The target is Protein PLASTID MOVEMENT IMPAIRED 1 (PMI1) from Arabidopsis thaliana.

Target sequence: LVRIGMQKLSCLLSVEVVAAQNLPASMNGLRLGVCVRKKETKDGAVQTMPCRVSQGSADFEETLFIKCHVYYSPANGKGSPAKFEARPFLFYLFAVDAKELEFGRHVVDLSELIQESVEKMNYEGARVRQWDMNWGLSGKAKGGELALKLGFQI

Starting nanobody binder, numbered sequentially along the chain: EVQLVESGGGLVQPGGSLRLSCAASGFTFSSEYWIGWVRRAPGKGEELVARISGSGDSTSYADSVKGRFTISADISKNTAYLQMNSLRVEDTAVYYCARDSGYELSFDYWGQGTLVTVSS

Here is the predicted structure of the unmutated complex.
């Protein structure tokens, strides 16, 4: 047998989309959304409902939940630790009525979050369950920030 | 023709529970469509409550209901459900089931609505 003990980890990725903030006044009145998808597929993208920019902010206050799987190889007898296969997700802000506008893209690999959570548990006895992200925006939104909170459940 | 029929509304006390159903016909639940619940309280605009992909793999909730409401789908019955727990007076509204094409962020078909009243 070439491969034995490959494990499937069923996960629920949570994405709390808080707000896009500090947006230039030229963006007031635009309807914005946040898209989250697996990096390698167009199917299964999850988007917030549109949120209109007012006074430099779009306050989404919406949480997305995305069912996914992460595969891992358990530690073997040669001292190798468990290794999680990559599971990258793409995140971006978009303008609903002006899709040609680009505000930057960000990638988070769920396998790295899982690995960090496992390592924190092993070293400190605590599980890290939430990652606060504050990403700088680009293009027309330069100077603005996208605020998210990421988590996962098994 | 596409139809969405809601049921399960009624009068409930604060802290109580209700389960809303949305029976769909004229299309089959699939990854192409999302089903959503939108509510309208007296004197207020439309508020997204929850959405589920037709495959059932993804959901979305307004933060005001997250943790209290659960959206689900039974593909074999072509029906979506909204389980509403820990109801508050602020949840009083007409609840509409609606279909969203996933990527267009707009609902193209709506049900007639079902009234939920939360009152002591």
């Amino acid at each position: 047998l070439v491969r034995i003990g490959m494990q499937k980890l069923s996960c629920l990725l949570s994405v709390e989309v808080v707000a896009a903030q500090n947006l230039p006044a030229s963006m007031n009145g635009l309807r914005l959304g946040v898209c989250v998808r697996k990096k390698e597929t167009k199917d299964g993208a999850v988007q917030t409902m549109p949120c209109r920019v007012s006074q430099g902010s779009a306050d989404f206050e919406e949480t997305l939940f995305i069912k996914c799987h992460v595969y891992y190889s358990p530690a073997n007898g040669k001292g190798s630790p468990a290794k999680f296969e990559a599971r990258p997700f793409l995140f971006y802000l978009f303008a609903v009525d002006a899709k040609e506008l680009e505000f930057g893209r960000h990638v988070v690999d769920l396998s790295e979050l899982i690995q960090e959570s496992v390592e924190k548990m092993n070293y400190e006895g605590a599980r890290v369950r939430q990652w606060d992200m504050n990403w700088g925006l680009s293009g027309k939104a330069k100077g603005g920030e996208l605020a998210l909170k990421l988590g996962f459940q098994i | 023709e596409v139809q969405l029929v809601e049921s399960g509304g009624g009068l409930v006390q604060p802290g109580g529970s209700l389960r809303l159903s949305c029976a769909a016909s004229g299309f089959t639940f699939s990854s192409e469509y999302w089903i959503g619940w939108v509510r309208r309280a007296p004197g207020k605009g439309e508020e997204l409550v929850a959405r589920i992909s037709g495959s059932g793999d993804s959901t979305s909730y307004a933060d005001s209901v997250k943790g209290r409401f659960t959206i689900s789908a039974d593909i074999s019955k072509n029906t979506a459900y909204l389980q509403m727990n820990s109801l508050r007076v602020e949840d009083t509204a007409v609840y509409y089931c609606a279909r969203d094409s996933g990527y267009e962020l707009s609902f193209d078909y709506w049900g007639q609505g079902t009234l939920v009243t939360v009152s002591s």

All structures and binding outcomes here are computational estimates, and none has been measured.

## Design 1: S101T+S106D

Two serines in the binder's CDR3 loop, neither in steady contact with the target, become threonine and aspartate. Predicted binding is greatly reduced, and the starting design is kept. The complex cannot be modelled reliably, so no contacts explain the loss or assign it to either mutation.

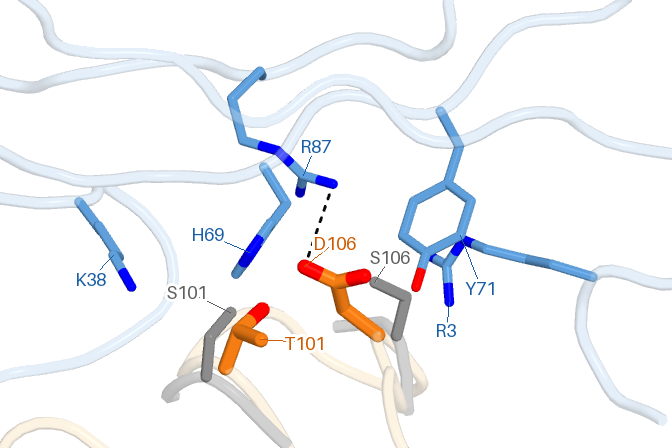
S101T+S106D, with the old binder laid onto the new pose, showing old side chains in gray, new ones in orange and target K38, H69, Y71 and R87 in blue. In every panel, a dashed line is a polar contact in that particular model; some don't hold up in repeat predictions, and the text doesn't count them.

## Design 2: L105Y+S106G

In CDR3, L105 rests against target Q47, P50 and F94, while S106 has no steady partner. Predicted binding is essentially unchanged, and neither mutation is kept. Y105 only grazes target V96, G106 stays free, and binder S60 gains contact with target E62 and L64. These gains may offset the lost leucine contacts.

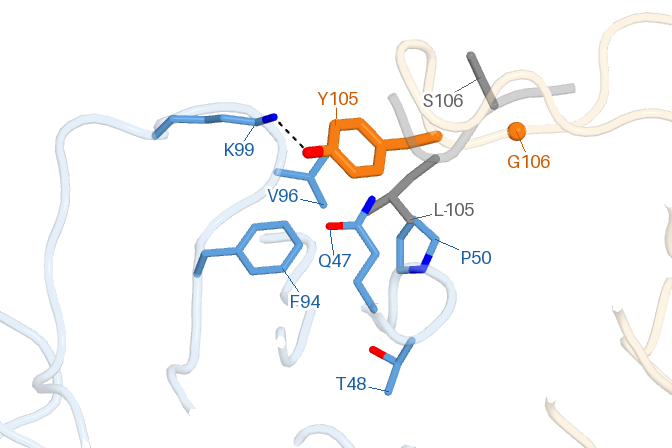
L105Y+S106G with target Q47, P50, F94 and V96.

## Design 3: G102P+Y103E+E104L+L105Y

Of these consecutive CDR3 residues, only L105 is firmly engaged, against target Q47, P50 and F94. G102 brushes target Q47, Y103 skims target K42, A45, Q47 and K99, and E104 has no steady contact. The design comes out ahead in the prediction, and all four mutations carry forward.

Y105 now lies against target Q47, F94, V96 and K99. P102 still brushes target Q47, while E103 and L104 have no lasting partners. An aromatic ring plausibly suits this largely nonpolar patch, but L105Y brings no net gain in design 2. Its new neighbors, perhaps the rigid proline, may help position it.

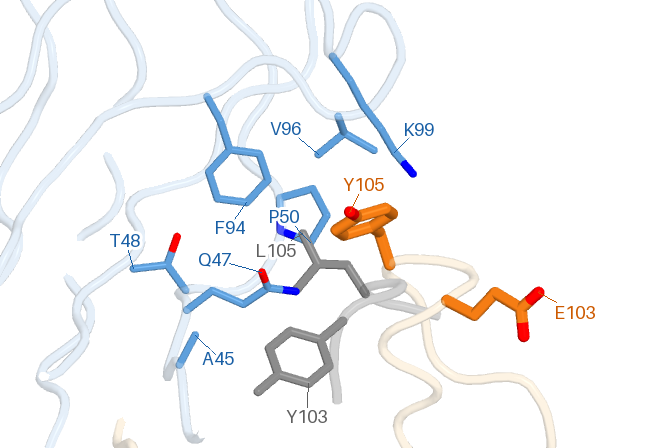
L105Y+Y103E with target Q47, F94, V96 and K99.

## Design 4: S58Y+D63N+K66A

S58 in CDR2 lightly contacts target V46, F65 and I66. Framework D63 touches target E61 and E62 and hydrogen bonds to target E61 and T63, but sits near the like charge of target E16. Framework K66 forms a salt bridge with that glutamate and contacts target T63 and F65. The combination is predicted to stabilize the complex and becomes the best design so far.

Y58 covers target G44, A45, V46 and I66. N63 keeps the backbone bond to target E61 and now hydrogen bonds to target E16, while A66 retains only a faint contact with target T63. Broader packing and relief of charge repulsion probably outweigh the lost salt bridge, though the contributions are not separated.

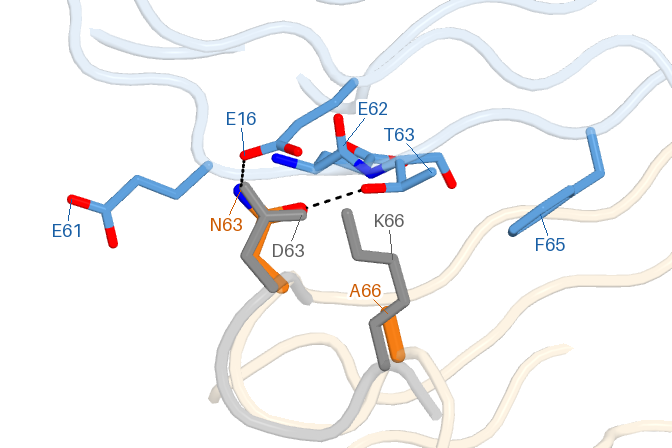
D63N+K66A with target E16, E61, E62, T63 and F65.

## Design 5: E103S+Y105W

Binder E103 has no steady contact, whereas Y105 sits against target Q47, P50, F94, V96 and K99. The design slightly underperforms the best design so far in silico and is dropped. S103 stays free, and W105 keeps the patch except for target K99. Binder L48 also loses packing with target M49 and E62, as does binder D57 with target K67. The larger ring may disturb the fit, or the loss of glutamate may matter.

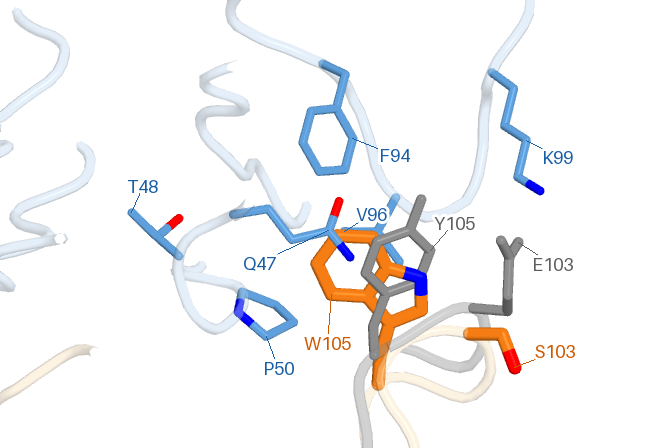
E103S+Y105W with target Q47, P50, F94, V96 and K99.

## Design 6: S31R+E32S

Neither of these CDR1 residues steadily contacts the target. The design is about level by the score and is not adopted. R31 forms a salt bridge with target D43, S32 remains free, and binder P102 loses a backbone hydrogen bond to target Q47. That loss may cancel the gain, or the ion pair may be worth little in competition with water.

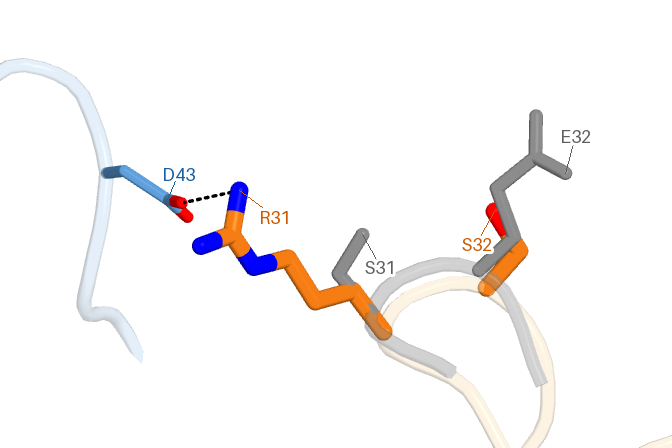
S31R+E32S with target D43.

## Design 7: D57E+A66K

D57 in CDR2 lies against target K67 and shares a backbone hydrogen bond with it, while framework A66 only brushes target T63. The design is probably inferior by the score, so the best design so far stands.

E57 keeps the backbone bond and forms a salt bridge with target K38. K66 recovers its salt bridge with target E16 and its contacts with target T63 and F65. However, the pose shifts and binder Y58 loses contact with target A45, so the new ion pairs may come at a cost in fit.

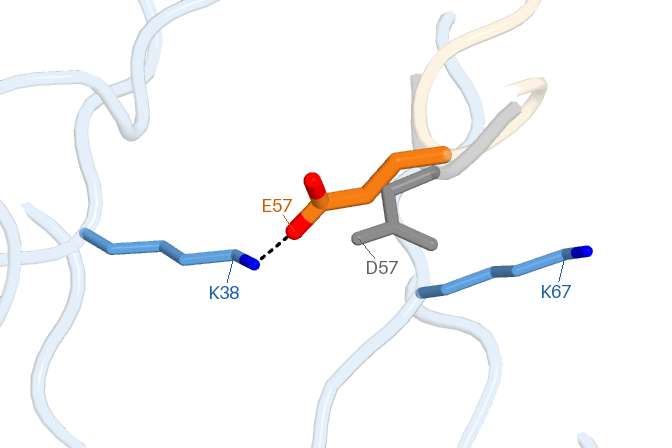
D57E with target K38 and K67.

## Design 8: S31K+E32R

Binder S31 and E32, both without steady partners, become positively charged. Predicted binding is about the same, and the mutations are set aside. K31 contacts target D43 and forms a salt bridge with it, while R32 stays free. Binder Y58 gains a hydrogen bond to target K38, but binder Y105 loses packing against target K99. As in design 6, pairing with target D43 appears to offer little net benefit.

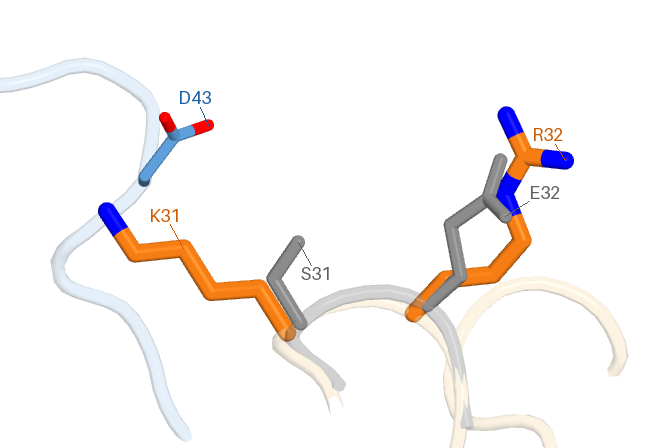
S31K+E32R with target D43.

## Design 9: E32R+E103T

Two glutamates are replaced, one in CDR1 and one in CDR3, neither steadily touching the target. The design comes out slightly behind in the prediction and is not kept. The new residues also lack partners, so contacts do not explain the difference.

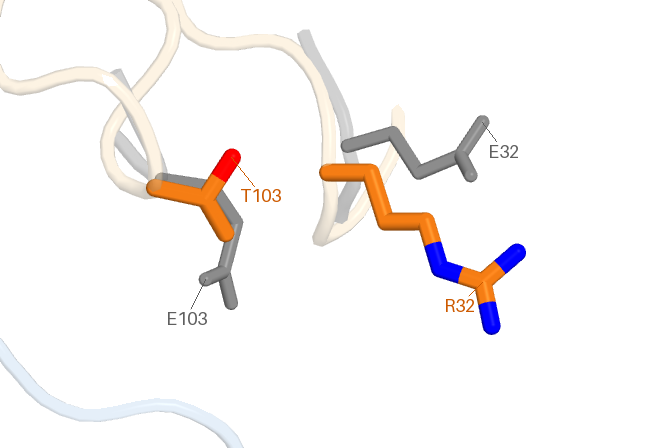
E32R+E103T, with no target residue close enough to be drawn.

## Design 10: F29V+D100Y

F29 in CDR1 and D100 in CDR3 both lack steady target contacts. Predicted binding is improved, making this the best design so far. V29 remains unengaged, but Y100 settles against target M49, which binder L48, R51 and F107 also touch. Aromatic rings pair well with methionine, so the tyrosine is the likelier contributor, although this design does not isolate it.

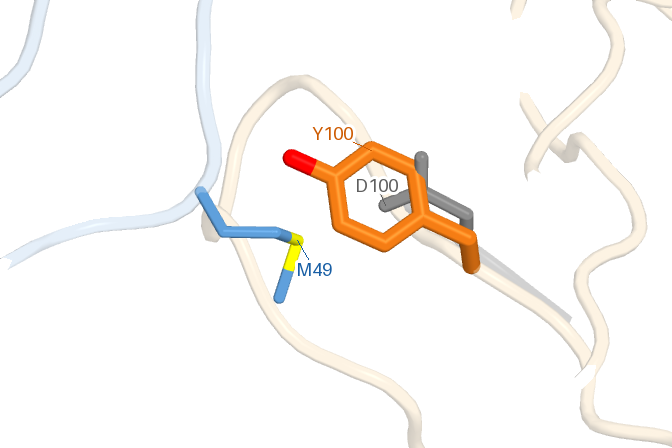
D100Y with target M49.

## Design 11: E32N+E103S+L104E

These mutations replace one CDR1 and two CDR3 residues that have no steady partners. The design performs about equally in silico and is not carried forward. None of the new side chains engages the target. Designs 5 and 9 also remove binder E103 and slip slightly, so E104 might compensate for the missing charge here, but no contact supports this idea.

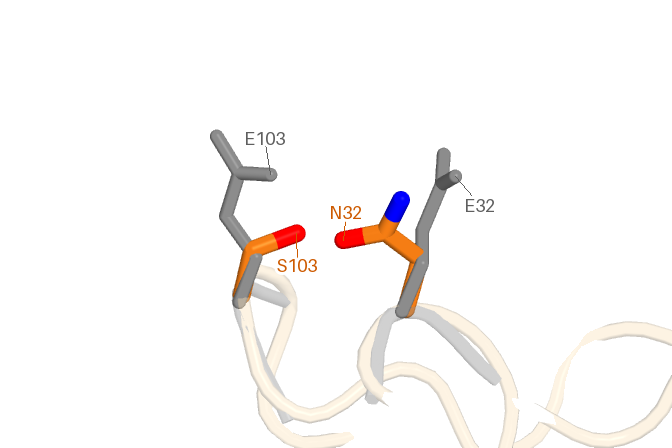
E32N+E103S, with no target residue near enough to be shown.

## Design 12: V29F+A66K+Y100E

Binder V29 has no steady contact, A66 grazes target T63, and Y100 rests against target M49. The mutations are predicted to destabilize the complex greatly and are discarded. No reliable pose emerges, so the new contacts are unknown.

Both F29 and K66 occur in the starting design, which casts suspicion on Y100E. It replaces a ring with a charge beside a nonpolar residue. Yet earlier designs dock with aspartate there, so glutamate's extra length or the combination of mutations may also matter.

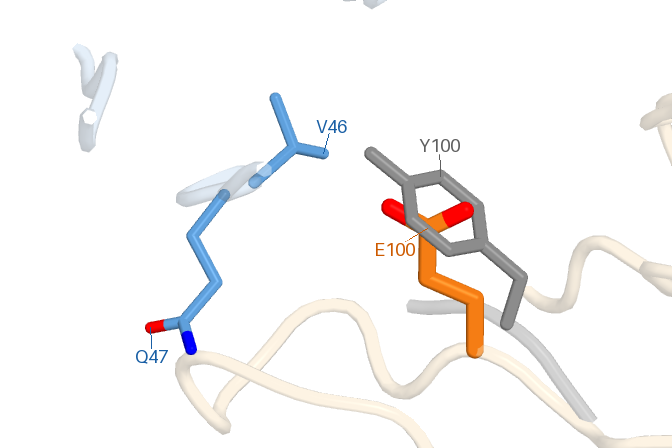
Y100E with target V46 and Q47, with the old binder laid onto the new pose.

## Design 13: V29Y+E32R+Y100D

V29 and E32 in CDR1 are unengaged, while Y100 in CDR3 contacts target M49. The design underperforms the best design so far in silico and is dropped. Y29 and R32 find no partners, D100 scarcely reaches target M49, and binder D57 loses packing with target K67. Removal of the ring from the methionine is the most plausible cause.

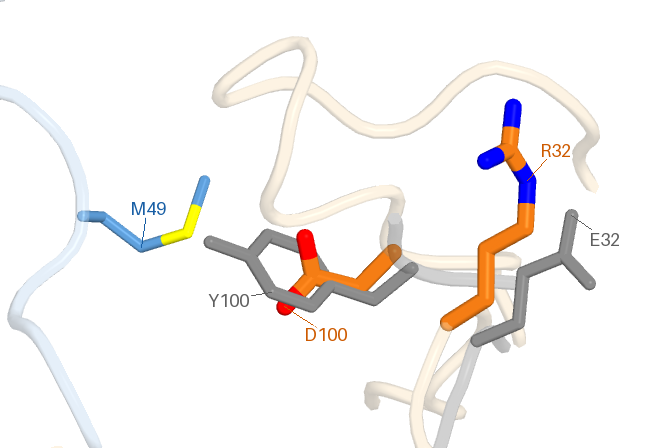
E32R+Y100D with target M49.

## Design 14: S31R+E32N+Y100D

Binder S31 and E32, which lack steady contacts, change together with Y100, the partner of target M49. Predicted binding is reduced, and the mutations are not kept.

R31 forms a salt bridge with target D43, while N32 and D100 have no steady partners. Binder Y58 gains a hydrogen bond to the backbone of target G44, and binder Y105 loses one to target K99. Because binder V29 is retained and similar CDR1 mutations are neutral in design 6, the loss likely traces to Y100D.

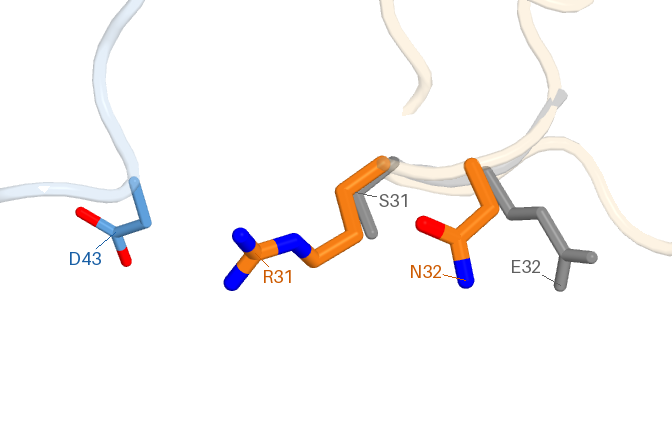
S31R+E32N with target D43.

## Final design and target preferences

Design 10 is the best overall and is far superior to the start by the score, with a confidently predicted interface. It carries F29V+S58Y+D63N+K66A+D100Y+G102P+Y103E+E104L+L105Y.

Final sequence: EVQLVESGGGLVQPGGSLRLSCAASGFTVSSEYWIGWVRRAPGKGEELVARISGSGDYTSYANSVAGRFTISADISKNTAYLQMNSLRVEDTAVYYCARYSPELYSFDYWGQGTLVTVSS

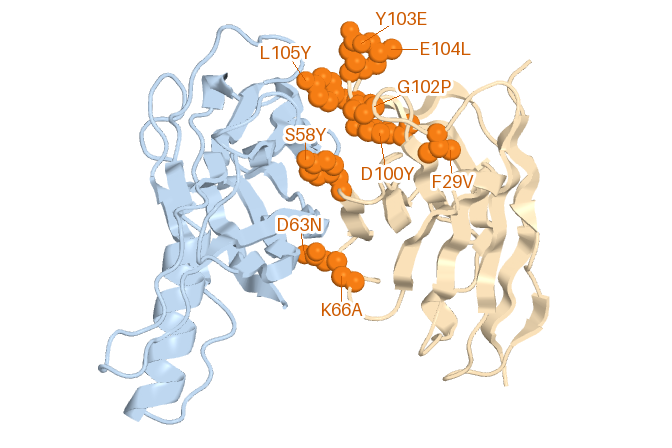
The whole final complex, with the target pale blue, the binder pale orange and side chains that differ from the start as orange spheres.

The predictions favor a binder that pairs with the target's E61 to K67 strand, here through backbone hydrogen bonds from binder D57, T59, Y61 and N63. Binder R51 adds a salt bridge to target E62, and binder S60 a hydrogen bond. Beside acidic target E16, a neutral hydrogen-bonding side chain at binder position 63 appears preferable to aspartate.

They also favor aromatic side chains over the nonpolar patches: binder W34 and Y58 on target V46, binder Y100 and F107 on target M49, and binder Y105 on target P50, F94 and V96. Among the mutations, Y100 has the most support. Y58, N63 and Y105 each arrive in a group, and the fit of Y105 seems to depend on its loop.

The predictions argue against acidic residues at binder position 100 and against S101T+S106D, and more weakly against E103S+Y105W and E32R+E103T. Designs that add salt bridges to target D43, K38 or E16 show no predicted gain, so preserving backbone pairing and aromatic packing takes priority over adding ion pairs.